Designing a minibinder against a probable thioesterase

The binder covers an exposed edge of a beta sheet on a probable thioesterase protein, along with the neighbouring sheet face, part of a helix and several loops.

Target sequence: MSVDDRPLASFRVSMRDIDIYGHVHNSVYLDYCEDAVVEFLRHREILGHFRHTTSGVAYHVKKAEITFHNPIDVDDVVEAKVAVEKIGRTSLAFTIELFRRRDGAHCATAGLVWVCVALSDSRPTPIPEATRAALSQG

Starting binder sequence, 73 residues: GVLLELPDGSKYNPEKLTEEDYEEIESKPDLGIVIIRQKKSNPIEDFSGGDLEYEDENGYLVYVFLVKSLRVN

Predicted complex (target, then binder):
Amino acid sequence: MSVDDRPLASFRVSMRDIDIYGHVHNSVYLDYCEDAVVEFLRHREILGHFRHTTSGVAYHVKKAEITFHNPIDVDDVVEAKVAVEKIGRTSLAFTIELFRRRDGAHCATAGLVWVCVALSDSRPTPIPEATRAALSQG
Amino acid sequence: GVLLELPDGSKYNPEKLTEEDYEEIESKPDLGIVIIRQKKSNPIEDFSGGDLEYEDENGYLVYVFLVKSLRVN
């Protein structure tokens, strides 16, 4: 799988997103990445696979990583591109690239790893075959 | 390599987590791992307070945090 060239989501940085030094909070970047993955799944019409009420499983974010390249400032618009990096037995890895719209600068490279868990005990469980098939259709 | 120690004493290389590592970590305390990287030569923000802090072989400053795992629902 490769990163789609089209932006899947865009976000405007607000004053509430910045710390006392004028920088975007670390957790806000993770929020952008999570929202971008959700929009990616929605755009592919497979988001229902990741809702516990319809899929019978849940997903936990087990690892997030972000490599910063260029800063993002208040009132910037952030564009995100998402790809499925790896579909493991119980784990699912996404890559997210963040760009600053005003000049197209590549601001961050991020990764998220989700672990599929059983609703009964939150223990790791194999990603359902229907979900695996849906993720591979891209 | 650098090792991240979880509260129960188990240790992991945060840059080389395997499928089995993710399964084992998920079966333990409700913890997640956040890794932040920036070039030492071009620091974007002032990060501190990580459970691990080091410089990697490519000149990145690396900060690793143990956080509460988030649910996707």

The binder's third strand pairs with the target's edge from K62 to F68 through backbone hydrogen bonds. Its first helix lies over target K62, V113 and P124, a loop reaches target F68, and its tail follows target Y59 to V61. All structures and changes in binding described here are predictions, with nothing measured. Edits always name binder residues, and each mutant is made from, and compared with, the best design so far.

The mutant E19->M/I36->M/R71->Q is predicted to diminish binding. In the first helix, E19 hydrogen-bonds to the backbone of target R89, T90 and S91, whereas methionine only rests against nearby residues. Strand residue 36 trades target N26 for L30 and I66, and tail residue 71 stays on target H60. The lost hydrogen bonds are a plausible cause, though no edit is isolated.

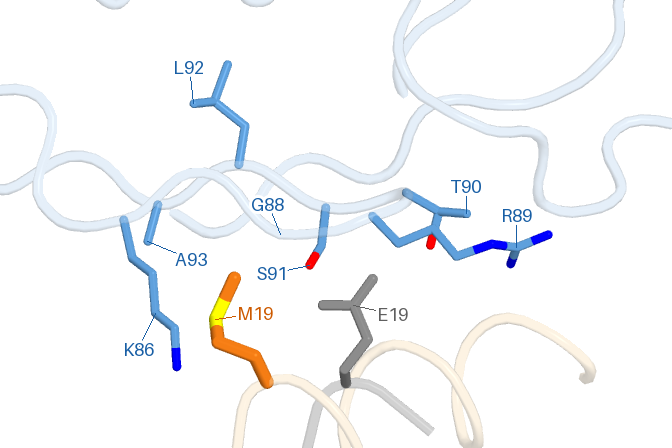
E19->M near target R89, T90 and S91, with the old side chain gray, the new one orange and target residues blue. Throughout, dashed lines are the polar contacts of just the one model drawn; only those that persist from model to model count as bonds in the text.

In the tail, V72->L/N73->S leaves predicted binding about the same. Leucine keeps the hydrophobic contact with target W114 but loses backbone pairing with target Y59. Residue 73 has little contact in either form. Neither edit is kept.

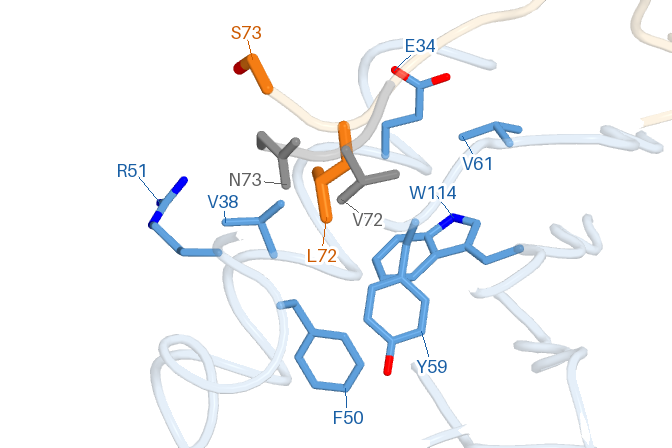
V72->L/N73->S with target Y59, V61 and W114.

S27->M/Q38->N, in the first helix and third strand, is predicted to diminish binding greatly. The original residues only graze target P124 and F68, respectively, and the mutant cannot be placed reliably on the target. These contacts do not explain so large a loss.

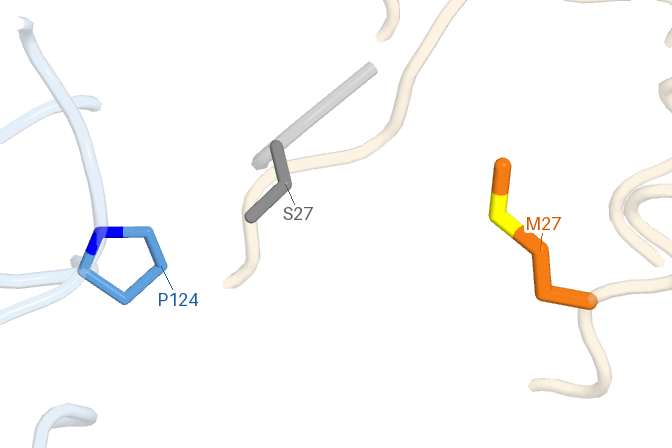
S27->M beside target P124, with the mutant laid onto the earlier design's pose.

Predicted binding is essentially unchanged by E26->M/E45->S, which is not kept. In the helix, E26 forms a salt bridge with target K62 and a hydrogen bond with target H60. Methionine loses both but covers the same patch, including target V115, V117 and P124, so nonpolar contact may compensate. Loop residue 45 still touches target H23.

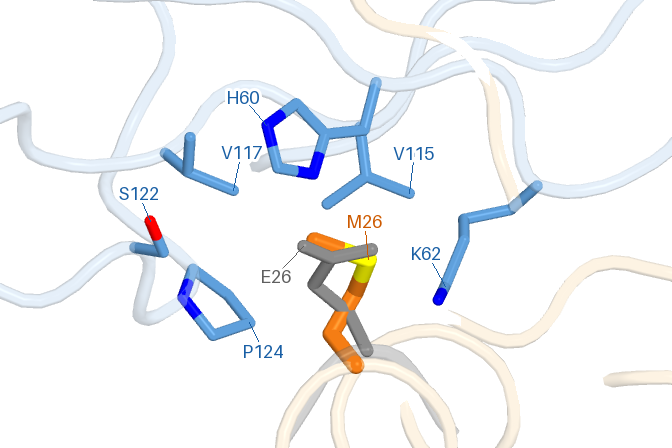
E26->M among target H60, K62, V115, V117 and P124.

N13->D/G50->P is predicted to boost binding, and both edits are carried forward. Neither loop position makes lasting contact with the target before or after, although binder I36 now reaches target I66. Proline may stiffen its loop, but direct contacts do not explain the gain.

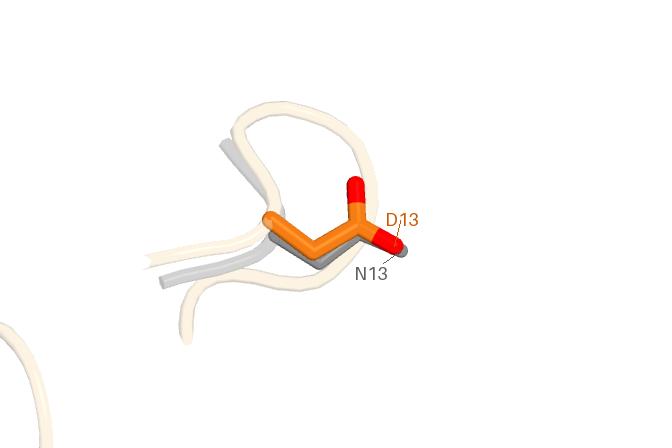
N13->D, with no target residue close enough to draw.

With I35->R/I36->R/L70->V, predicted binding diminishes sharply, and no dependable bound arrangement emerges. Beforehand, I35 pairs with the backbone of target A64 and I66, I36 lies against target N26, I66 and F68, and tail residue L70 pairs with target V61. Adjacent arginines may disrupt the paired strand and push charge onto a largely hydrophobic patch, though the tail edit could contribute.

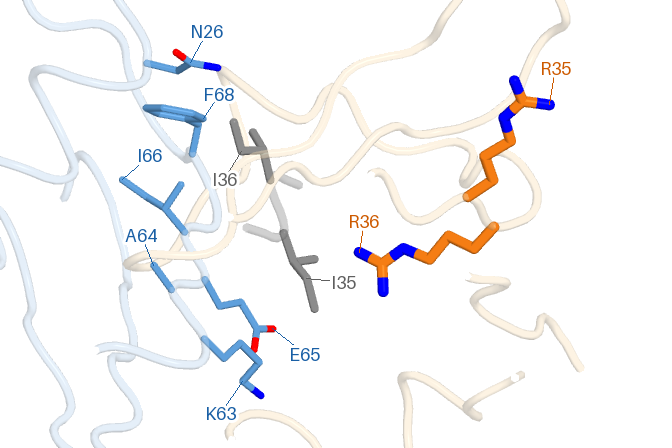
I35->R/I36->R near target E65, I66 and F68, with the mutant laid onto the earlier design's pose.

G32->A/I36->F/N42->K boosts predicted binding and becomes the best design so far. In the strand, alanine settles against target K62, which glycine only brushes, and phenylalanine offers target N26, I66 and F68 a broader surface than isoleucine does. In the loop, K42 replaces a faint contact with hydrogen bonds to target N70 and the backbone of H69. Any of the three may help.

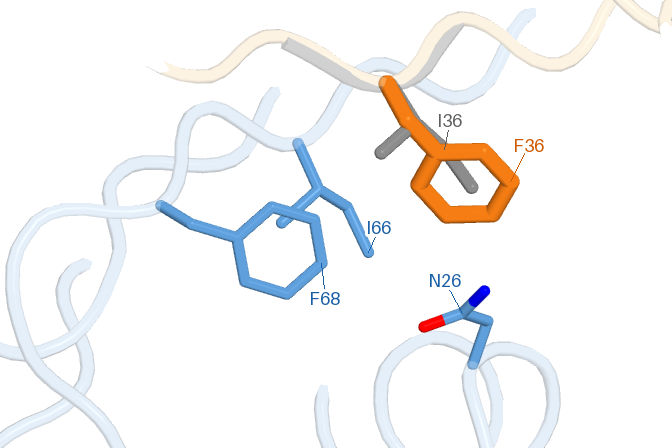
I36->F beside target N26, I66 and F68.

E26->Y/F47->H is predicted to diminish binding. Tyrosine exchanges the polar links to target H60 and K62 for a hydrogen bond to the backbone of target S122. In the loop, F47 rests on target N26 and F68, while the more polar histidine scarcely reaches N26. Either the bulky ring at 26 or the lost cover on target F68 could be responsible.

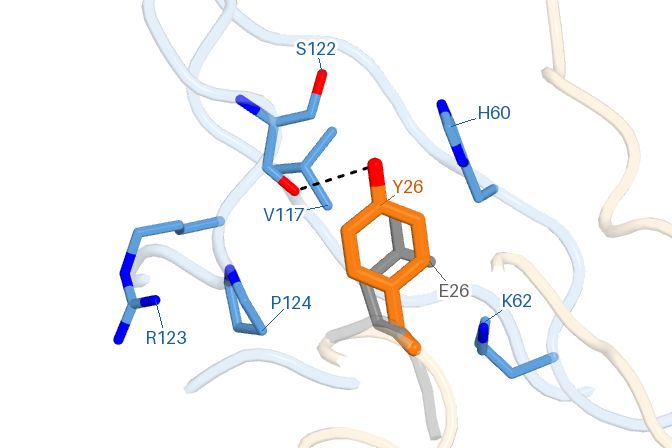
E26->Y with target H60, K62, S122 and P124.

Restoring three starting residues with D13->N/F36->I/K42->N diminishes predicted binding. Residue 36 loses target I66, residue 42 loses its hydrogen bonds to target H69 and N70, and residue 13 remains off the interface. Binder A32 and P50 are still present, so they seem insufficient to account for the earlier gains.

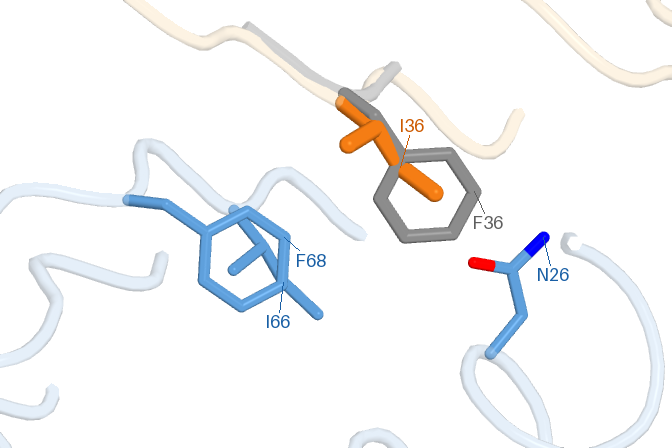
F36->I beside target N26, I66 and F68.

Y22->E/F36->L is expected to diminish binding. The helix's Y22 lies across target K62, K63 and V113, whereas glutamate hardly reaches K63 despite its complementary charge. This suggests that the lysines' hydrocarbon stems suit a ring. Leucine at 36 keeps the same target neighbours, although its smaller surface may also matter.

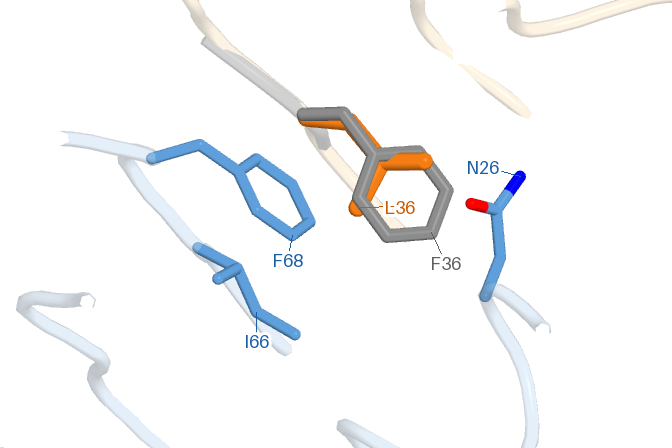
F36->L against target N26, I66 and F68.

For I35->W/E45->L, the prediction is greatly diminished binding. Tryptophan retains the strand's backbone pairing and its contact with target E65, and adds target K63. Leucine in the loop gives up a hydrogen bond to target Y29 and lies against N26, Y29 and F68. Binder E19 loses some hold on target G88 and R89, but the contacts do not readily explain the size of the drop.

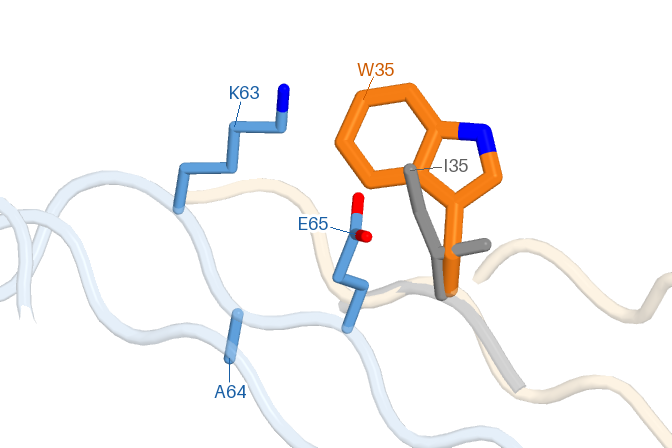
I35->W next to target K63, A64 and E65.

The helix mutant I25->V/E26->A makes little difference to predicted binding and is not kept. Residue 25 skims target K62 either way. Alanine touches target K62, V115 and P124 without glutamate's polar bonds, again suggesting that this salt bridge is dispensable.

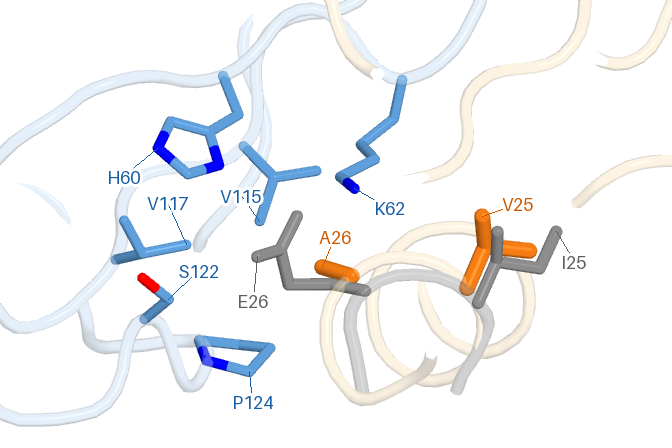
I25->V/E26->A near target H60, K62, V115 and P124.

E45->L/L70->K is predicted to boost binding, and both edits join the best design so far. Leucine again trades a hydrogen bond for contact with target N26, Y29 and F68, a largely aromatic surface. In the tail, lysine keeps the backbone pairing with target V61 and adds a salt bridge to target E34. The credit cannot be divided, but since L45 is tolerated here, W35 becomes the likelier cause of the earlier drop.

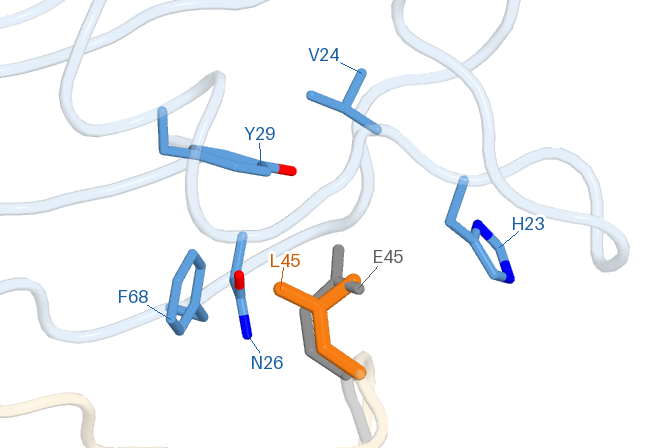
E45->L with target N26, Y29 and F68.

E26->F/K68->R diminishes modelled binding. Phenylalanine occupies glutamate's patch and reaches target S122, but makes no polar bonds to target H60 or K62. Strand residue 68 has no lasting target contact, though nearby binder S69 and R71 lose hydrogen bonds. Because methionine and alanine are tolerated at 26, ring bulk is a likelier explanation than lost charge.

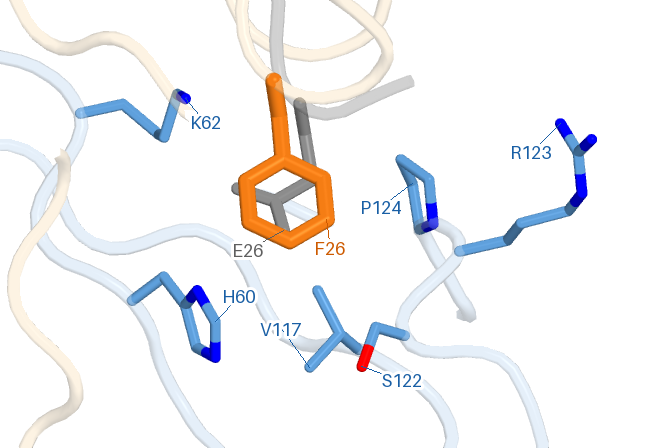
E26->F among target H60, K62, V117, S122 and P124.

Binding is predicted to diminish with L17->M/I25->L/E26->F. Loop residue 17 draws away from target K63, while leucine at 25 closes on target K62. Phenylalanine again lacks polar bonds, and binder E19 and E23 lose contacts around target T90, perhaps because the ring shifts the helix.

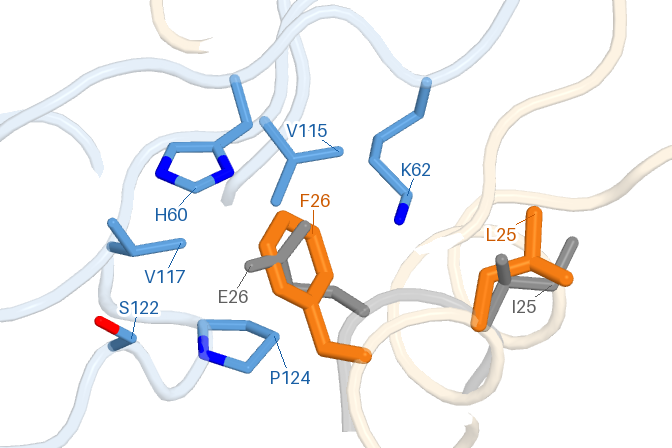
I25->L/E26->F near target H60, K62, V115 and P124.

L4->V/L17->M/E26->F is also predicted to diminish binding. Residue 4, in the first strand, stays off the target, and methionine at 17 keeps target K63 this time. F26 touches target K62 and V115 but loses H60, V117 and P124. An aromatic residue at 26 is the recurring suspect, although it never appears alone.

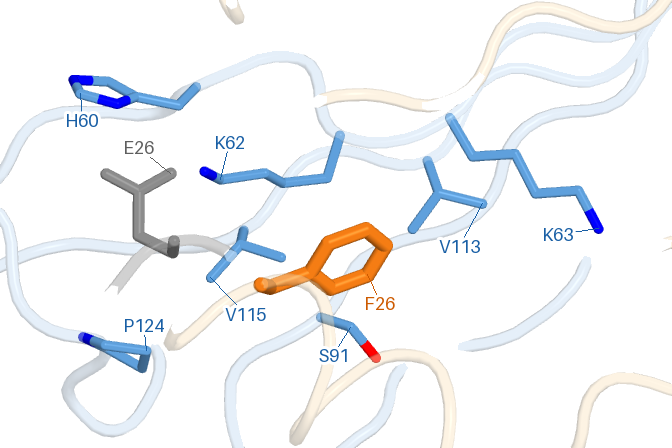
E26->F with target H60, K62, V113 and V115.

I25->L/N58->K leaves predicted binding roughly level and is not kept. Residue 25 only grazes target K62 before and after, and loop residue 58 stays clear of the interface. L25 is therefore unlikely to explain the earlier loss by itself.

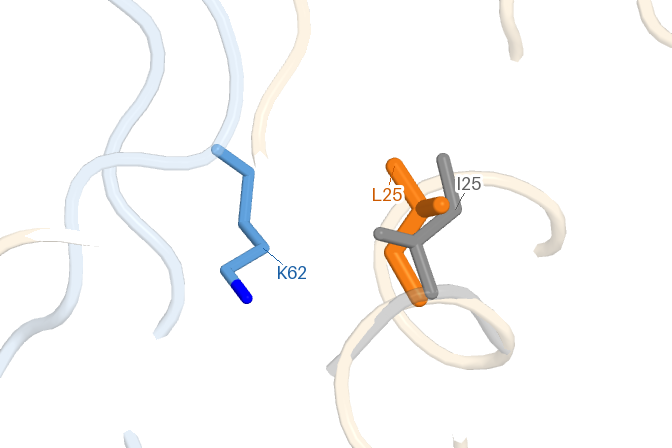
I25->L beside target K62.

The best design overall carries N13->D/G32->A/I36->F/N42->K/E45->L/G50->P/L70->K. It is predicted to bind far better than the starting design, and its interface is modelled with confidence.

Final binder sequence: GVLLELPDGSKYDPEKLTEEDYEEIESKPDLAIVIFRQKKSKPILDFSGPDLEYEDENGYLVYVFLVKSKRVN

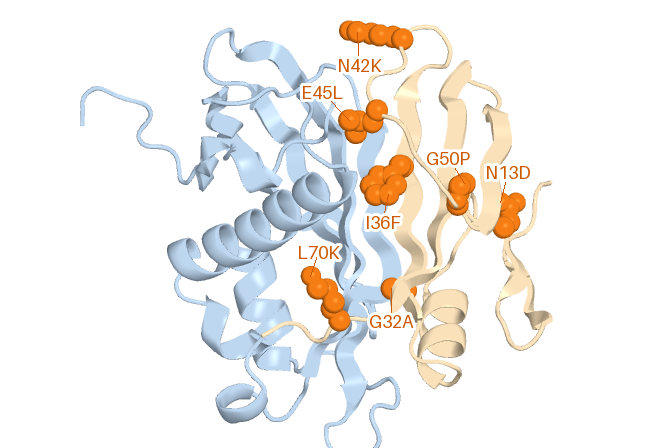
The whole final complex, with the target pale blue, the binder pale orange and side chains that differ from the start as orange spheres.

The predictions favor a binder whose strand residues I33, I35 and R37 pair with the target's sheet edge, with the tail continuing along target Y59 to V61. Around target N26, Y29, I66 and F68, they favor hydrophobic side chains, here binder F36, I44, L45 and F47. Lysines fit on either side, with binder K42 hydrogen-bonding to target H69 and N70, and binder K70 pairing with target E34. In the helix, the favored residues are a hydrogen-bond acceptor at 19, facing the target's R89 to S91 backbone, and an aromatic ring at 22, across target K62 and K63. Binder position 26 accepts glutamate, methionine or alanine.

The predictions argue against aromatic rings at binder position 26, tryptophan at 35, arginines at 35 and 36, and polar replacements for Y22 or F47. They also favor keeping binder D13, P50, S27 and Q38, although these have little or no contact with the target. Since every mutant combines edits, each of these single-position preferences remains an inference.